Reading a Minibinder Interface Through Its Mutations

The target is a response regulator transcription factor from Pedobacter, possibly just one domain of it.

Target sequence: MKSKIYILEDNEDILEIMSESLEIAGYEVNGYTNVADFKKAMNIATPDLFLIDVILPDGHGINLCEDLKLNRSTRHLPVILLTAHSEIQKMKIRSRADDFIAKPFQMEDLIKRISNQLS

Starting binder sequence: DSELEEMLKILKELLKEVKGNPKLSRLVKKLIKHVKNFLSGDNGKIDPTEIAIFANAVLFLIRKYQQ

Computed backbone of the complex, before any changes:
Amino acid sequence: MKSKIYILEDNEDILEIMSESLEIAGYEVNGYTNVADFKKAMNIATPDLFLIDVILPDGHGINLCEDLKLNRSTRHLPVILLTAHSEIQKMKIRSRADDFIAKPFQMEDLIKRISNQLS
Amino acid sequence: DSELEEMLKILKELLKEVKGNPKLSRLVKKLIKHVKNFLSGDNGKIDPTEIAIFANAVLFLIRKYQQ
Repeated sequence: MKSKIYILEDNEDILEIMSESLEIAGYEVNGYTNVADFKKAMNIATPDLFLIDVILPDGHGINLCEDLKLNRSTRHLPVILLTAHSEIQKMKIRSRADDFIAKPFQMEDLIKRISNQLS
Repeated sequence: DSELEEMLKILKELLKEVKGNPKLSRLVKKLIKHVKNFLSGDNGKIDPTEIAIFANAVLFLIRKYQQ
């Protein structure tokens, strides 16, 4: 049974290749390009881990992470935020996310961090 | 930018090497397109940081398919 990851990333090409890479690594992946579609998917099912780009066309990843941590059905689930290197320290102070990854990143590092959160 | 033009040359050679894998070929072609758009000054939806993420993922996938 594969762990399921929801990815929220507005660039369709980045979302596609990240999804392909995580599927090869052994995960089930659902990808969303905006907060509205992500929220619709959450009404149907929840994943085992959230991978969220901080900057989104219809919201901010910090605010979404806060919503997930306030909701009792999702607050125990790992949230990894993807953000600019210059923003990492601010995000650690402002967010209850479980990990923060600077862009650009190596896929091997992302996969290792996901595995750490799911272990 | 001479570094990105050299990257483009390398990617075109890489495309020949992955020709037998349709999925990899498509991804390498997308990467080539992104690099060309950036070099031409077409500031579409992808920036150099995103190009780097995409390139890192392409290399990861190539390594996985060679295993």

All structures and binding outcomes here are computed predictions, not measurements.

What would you expect if Phe54→Gly, Ala57→Phe and Leu61→Arg were applied to the starting binder?

Prediction: Expect much weaker binding. These residues line the binder's third helix, and all touch target Ile17. The variant has no reliable modelled pose, plausibly because it removes a ring, crowds a small site and puts a charge against greasy surface all at once. The starting design remains the current lead, and mutations carry forward only when a variant improves on the lead.

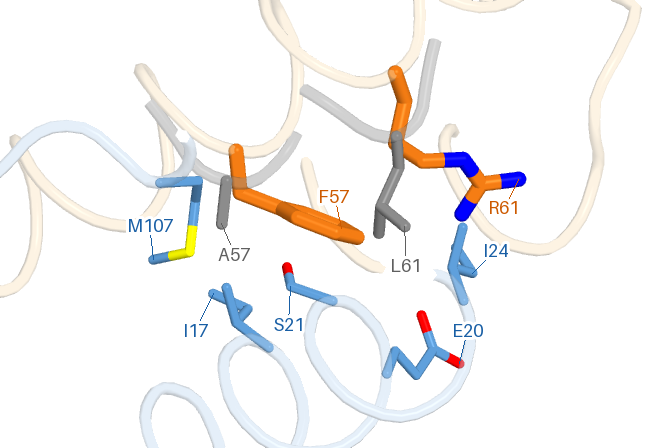
Ala57→Phe and Leu61→Arg near target Ile17, Glu20, Ser21, Ile24 and Met107, with old side chains gray, new ones orange and target residues blue. Here and below, any dashes link polar atoms that lie close in one sampled model; the text counts only contacts that most of the models share.

Does the Ala57→Leu, Val58→Phe variant retain, exceed or fall short of the current lead's binding?

Prediction: It falls far short. In the lead, both third-helix residues rest on target Ile17, and Ala57 also meets target Met107. With both enlarged, no convincing complex emerges. Extra bulk may keep the helix from seating.

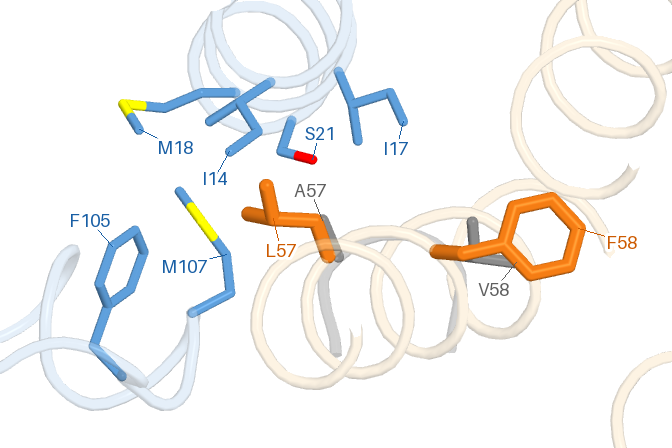
Ala57→Leu and Val58→Phe near target Ile17, Met18 and Met107.

What is your call on Val58→Phe with Phe60→Trp: keep, cut or indifferent?

Prediction: Indifferent; binding is about flat. Phe58 still touches target Ile17. Trp60, on the same helix, preserves the old ring's contacts with target Ser21, Met107, Glu108 and Ile111 and adds Ile24 and Ala25, without evident benefit. The lead stays. Since Phe58 is tolerated here, Leu57 looks the likelier problem in the previous variant.

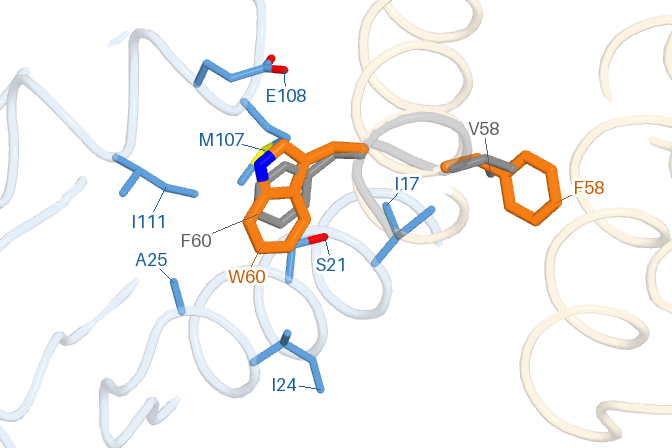
Val58→Phe and Phe60→Trp near target Ile17, Ile24, Ala25, Met107 and Ile111.

Would you expect Thr49→Lys, Glu50→Tyr and Ile53→Tyr to loosen the binder's hold?

Prediction: Yes, it loosens greatly. Early in the lead's third helix, Thr49 and Ile53 lie against the target loop around Lys103 and Pro104, while Glu50 and Ile53 touch target Ile14. The variant cannot be placed with confidence. Two new rings may crowd this area, and Lys49 could repel target Lys103.

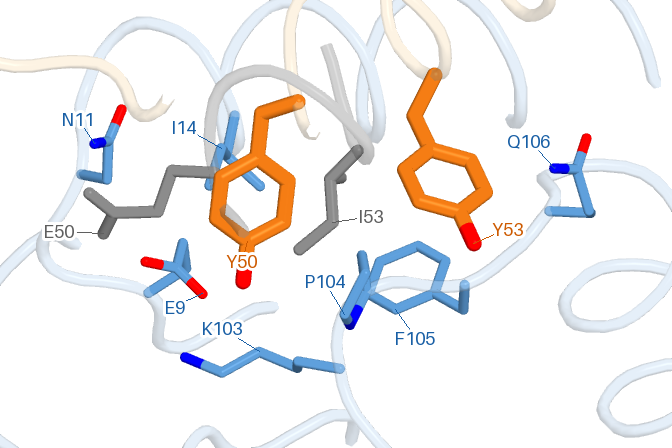
Glu50→Tyr and Ile53→Tyr near target Glu9, Ile14, Lys103 and Pro104.

Tighter or looser binding after Ala57→Leu and Arg63→Glu?

Prediction: Much looser. Leu57 adds target Met18 to its contacts with Ile17 and Met107, but binder Asn56 stops packing against target Gln106. Farther along the third helix, the salt bridge from Arg63 to target Glu108 gives way to two neighboring negative charges. Repulsion and crowding could both contribute, and an added contact evidently does not guarantee a better design.

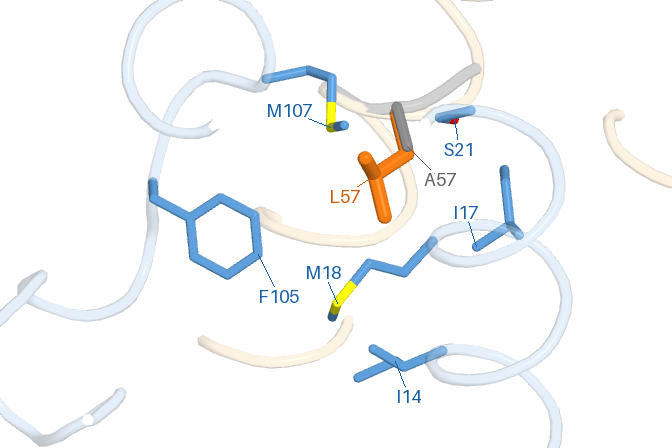
Ala57→Leu near target Ile17, Met18 and Met107.

Is binding preserved in the Ile46→Leu, Phe54→Thr, Phe60→Lys variant?

Prediction: No, it is sharply reduced. Ile46, in the loop before the third helix, only grazes target Asn11. The two rings do more: Phe54 covers target Asp13, Ile14 and Ile17, and Phe60 covers the patch around target Met107 and Ile111. No dependable pose remains, probably because polar side chains replace so much hydrophobic surface.

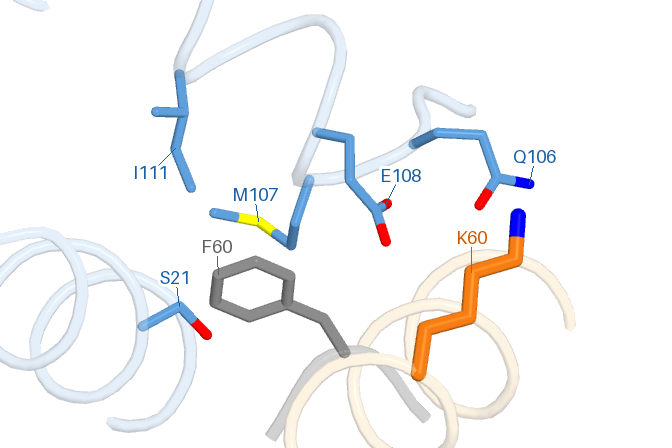
Phe60→Lys near target Met107, Glu108 and Ile111, with the variant laid onto the earlier design's pose.

What would you expect from Arg26→Glu and Lys30→Arg?

Prediction: Expect roughly unchanged binding. On the binder's second helix, position 26 loses its salt bridge to target Glu16. Arg30 maintains the bridges that Lys30 made to target Asp13 and Glu16, though it no longer packs against Asp13. One positive side chain may be enough for this acidic pair. The lead stays.

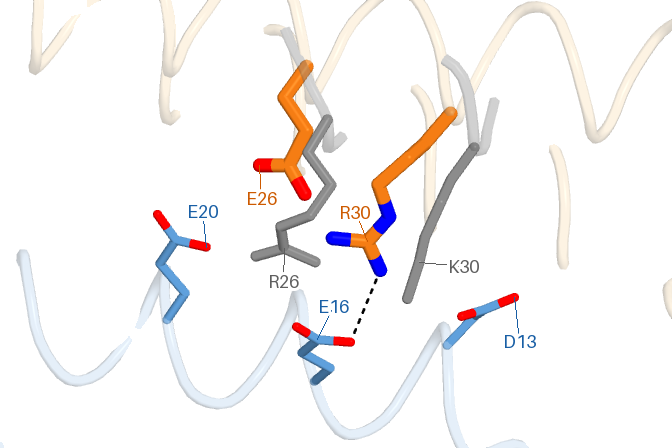
Arg26→Glu and Lys30→Arg near target Asp13, Glu16 and Glu20.

Does the Lys45→Gln, Ile53→Val, Phe60→Leu variant retain, exceed or fall short of the lead's binding?

Prediction: It falls short. Loop position 45 gives up a marginal contact with target Asn11. Val53 no longer reaches target Ile14 or Lys103, and Leu60 retains only target Glu108, losing Ser21, Met107 and Ile111. Binder Glu50 gains a salt bridge to target Lys103 but also nears the like-charged target Asp53. The smaller hydrophobic residues probably leave too much surface uncovered.

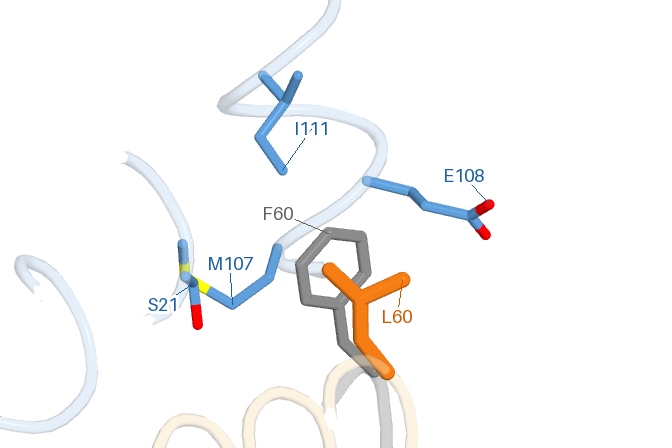
Phe60→Leu near target Ser21, Met107, Glu108 and Ile111.

Keep, cut or indifferent: Ile53→Asp with Leu61→Val?

Prediction: Cut; binding worsens. Asp53 forms a hydrogen bond to the backbone of target Phe105 but loses target Ile14 and Lys103. The shorter Val61 still meets target Ile17, Ser21 and Ile24, but not Glu20. A charged group is costly to bury, and the new bond apparently cannot make up for that and the lost packing.

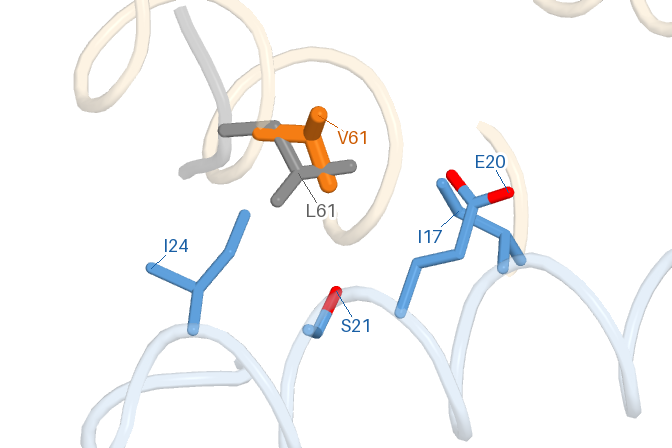
Leu61→Val near target Ile17, Glu20, Ser21 and Ile24.

Would you expect Leu11→Ala and Tyr65→Leu to loosen the binder's hold?

Prediction: No, it tightens. Position 11, in the binder's first helix, has no steady contact with the target in either form. At the end of the third helix, Leu65 touches target Ile24 just as Tyr65 did. Leucine may suit that aliphatic partner, but the contacts do not explain the gain or show which mutation supplies it. Both carry forward in the new current lead.

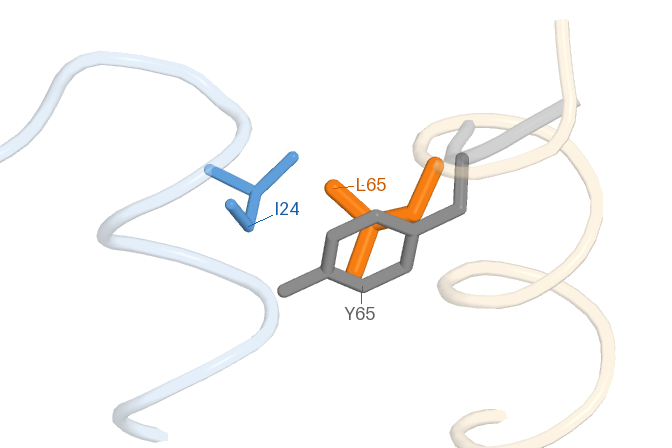
Tyr65→Leu beside target Ile24.

Tighter or looser after His34→Gln, Ala52→His and Phe60→Lys?

Prediction: Far looser. In the lead, second-helix His34 hydrogen-bonds to target Asp13, and third-helix Ala52 sits against target Pro104. The variant yields no trustworthy pose. Histidine may be too large at 52, and this repeat appearance of Lys60 suggests that nearby target Glu108 does not make a positive charge a substitute for the ring.

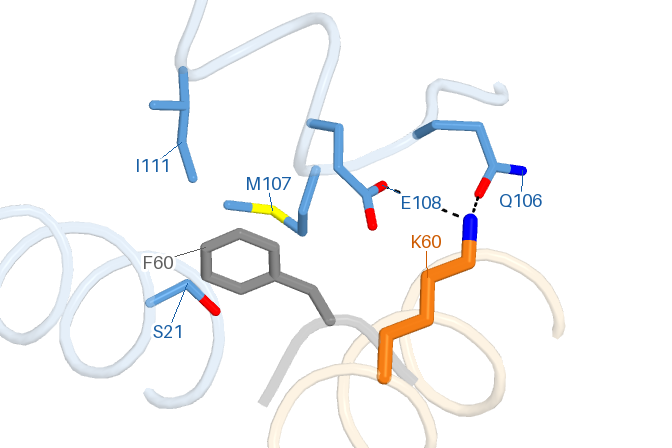
Phe60→Lys near target Ser21, Met107, Glu108 and Ile111.

Is binding preserved with Lys30→Tyr, Thr49→Gln and Leu61→Tyr?

Prediction: No, it drops steeply. Tyr30 touches target Asp13 but cannot form the salt bridges to Asp13 and Glu16. Gln49 loses target Lys103, and Tyr61 loses target Ser21. Binder Asn56 also moves its hydrogen bond from the backbone of target Phe105 to that of Met107, hinting that the third helix has shifted. Lost charge pairing and altered fit may both matter.

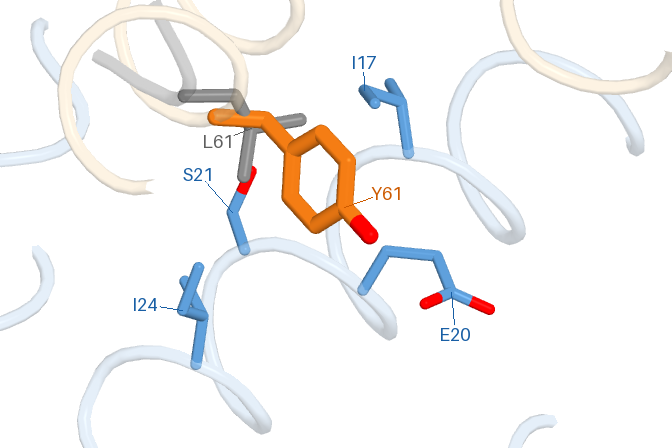
Leu61→Tyr near target Ile17, Glu20, Ser21 and Ile24.

What would you expect from Ile46→Ser, Glu50→Gln and Ile53→Glu?

Prediction: Expect weaker binding. Ser46 loses the loop's light contact with target Asn11 and Ile14. Gln50 removes a negative charge near target Glu9, but Glu53 puts one back and stops touching target Pro104. Binder Phe54 also loses target Ile14. The repulsion seems merely to have moved, into a site that prefers a nonpolar side chain.

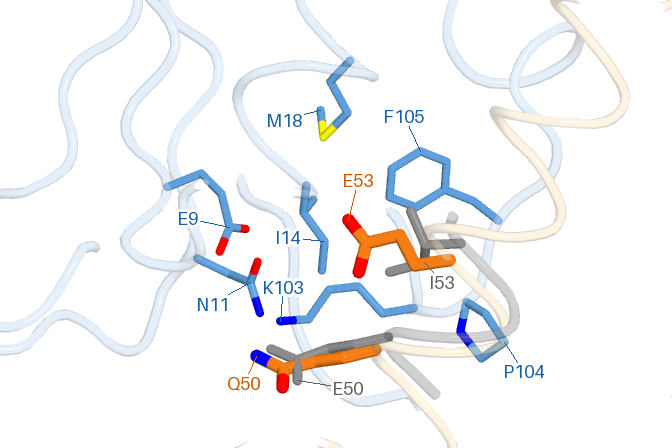
Glu50→Gln and Ile53→Glu near target Glu9, Ile14, Lys103 and Phe105.

Does the Ile46→Lys, Ile53→Met variant retain, exceed or fall short of the lead's binding?

Prediction: It falls short. Lys46 makes no steady target contact, yet Met53 preserves the contacts with target Ile14, Lys103, Pro104 and Phe105, and binder Glu50 gains a hydrogen bond to target Asn11. The contacts offer little explanation. Flexible methionine may fit less snugly than branched isoleucine, or the loop may need its hydrophobic residue.

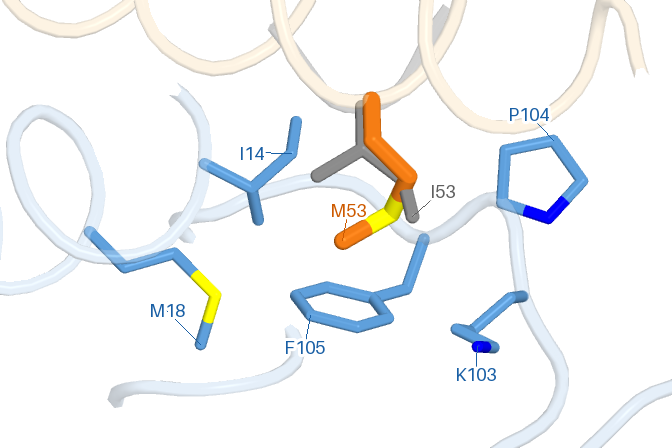
Ile53→Met near target Ile14, Lys103, Pro104 and Phe105.

What is your call on Phe60→Leu with Leu61→Lys: keep, cut or indifferent?

Prediction: Cut; binding worsens greatly. Leu60 again touches only target Glu108. Lys61 gains a salt bridge to target Glu20 but abandons the packing on Ile17, Ser21 and Ile24. Binder Val58 and Lys64 also lose their contacts with target Ile17 and Ile24, respectively. An exposed charge pair is probably poor compensation for this much hydrophobic packing.

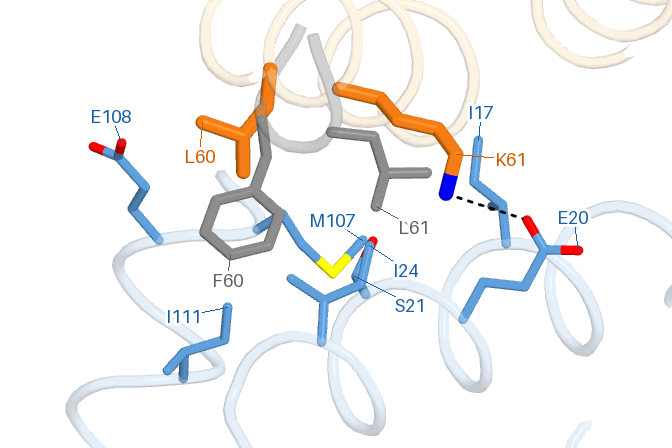
Phe60→Leu and Leu61→Lys near target Ile17, Glu20, Ile24, Met107 and Glu108.

Would you expect Lys45→Arg and Phe54→Met to loosen the binder's hold?

Prediction: Yes, it loosens. In the current lead, the backbone of Lys45 hydrogen-bonds to target Asn11, whereas Arg45 only brushes that residue. Met54 keeps target Asp13 and Ile14 but loses Ile17, as does binder Leu61. The broad, rigid ring may organize packing around target Ile17 in a way that methionine cannot.

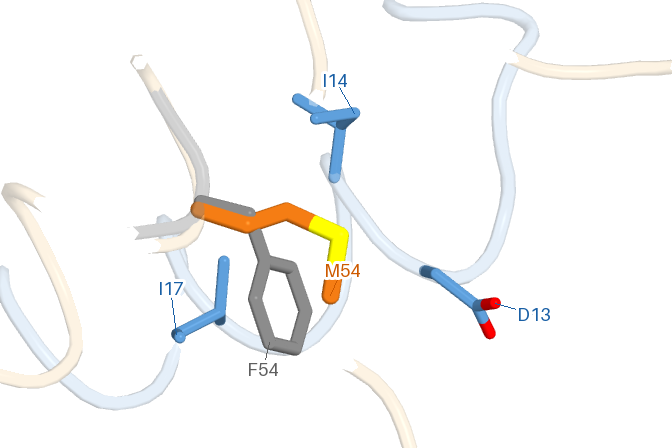
Phe54→Met near target Asp13, Ile14 and Ile17.

Tighter or looser after Ile53→Asp and Phe54→Ala?

Prediction: Looser. Asp53 again bonds to the backbone of target Phe105 and loses target Ile14, while Ala54 scarcely reaches Ile14 or Ile17. Binder Ala57 and Leu61 lose target Ile17 too. The second helix gains contacts, including a salt bridge from binder Lys33 to target Asp13, but these apparently cannot replace the hydrophobic center.

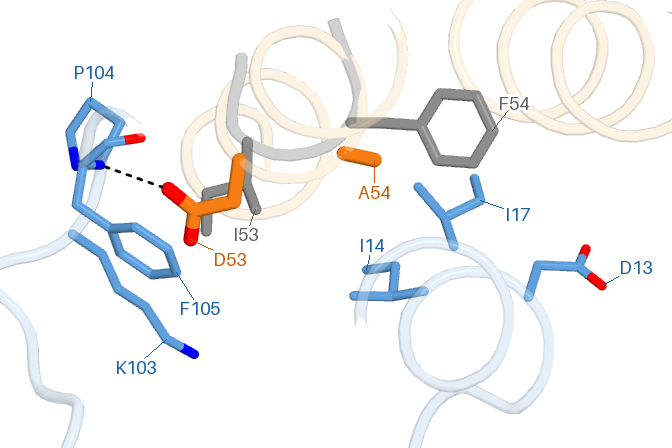
Ile53→Asp and Phe54→Ala near target Ile14, Ile17, Pro104 and Phe105.

Is binding preserved in the Ile46→Met, Glu50→Phe, Leu61→Ile variant?

Prediction: No, it is reduced. Met46 has no steady target contact. Phe50 removes the charge near target Glu9 and touches target Asn11 and Ile14, while Ile61 keeps the same partners as leucine. Binder Asn56, however, again trades the backbone of target Phe105 for that of Met107. A subtle change in seating is possible, but the contacts give no clear cause.

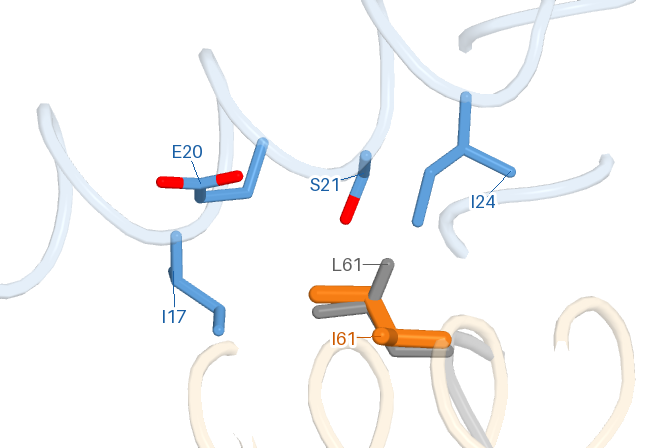
Leu61→Ile near target Ile17, Glu20, Ser21 and Ile24.

What would you expect from Glu13→Lys, Leu27→Phe and Ile46→Leu?

Prediction: Expect stronger binding. On the second helix, Leu27 touched only target Ile17, whereas Phe27 also spreads over Glu16 and Glu20. In the loop, Leu46 settles against target Asn11 and Ile14, which isoleucine only grazed. Binder position 13, in the first helix, makes no steady contact either way, though lysine might complement the acidic target surface from a distance. Broader packing is a plausible reason for the gain, but no mutation can be credited alone. All three carry forward.

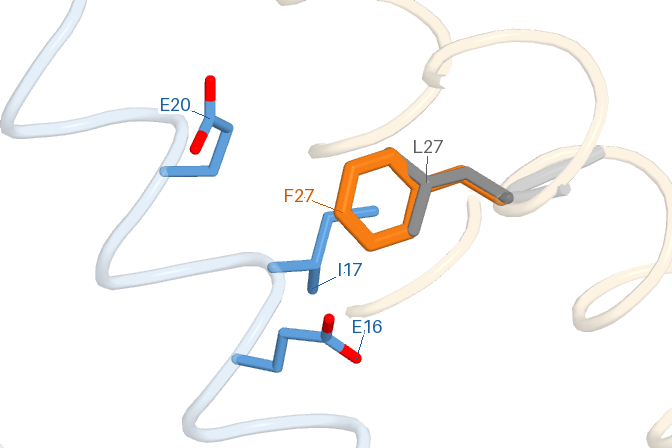
Leu27→Phe near target Glu16, Ile17 and Glu20.

This variant is the best design overall, with a confidently modelled interface and better predicted binding than the start. It combines Leu11→Ala, Glu13→Lys, Leu27→Phe, Ile46→Leu and Tyr65→Leu.

Final binder sequence: DSELEEMLKIAKKLLKEVKGNPKLSRFVKKLIKHVKNFLSGDNGKLDPTEIAIFANAVLFLIRKLQQ

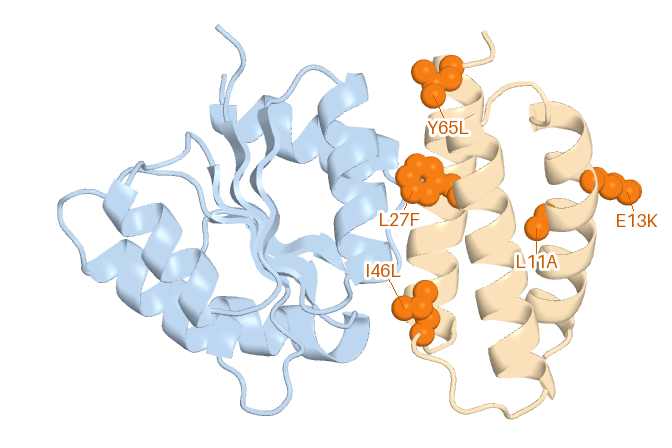
The final complex, with the target pale blue, the binder pale orange and side chains that differ from the start shown as orange spheres.

What does this target want from a binder? The predictions favor a hydrophobic helix face laid across target Ile14, Ile17, Ile24, Met107 and Ile111 and the loop around Pro104. On the binder, that means branched isoleucine at 53, phenylalanine at 54, small alanine at 57, a large aromatic at 60 and leucine at 61. Mutations always came in groups, so each preference is an inference.

Around that center, the predictions favor a positive residue at binder position 30 for target Asp13 and Glu16, Arg63 opposite target Glu108, and Asn56 bonded to target Gln106 and the Phe105 backbone. The gains come with changes outside the center, including Phe27, Leu46 and Leu65, although Leu46 cannot rescue a variant that loses both central rings. The changes to avoid are added bulk at 57, charges at 53, 60 or 61, loss of the rings at 54 and 60, and trading hydrophobic packing for a lone hydrogen bond or salt bridge.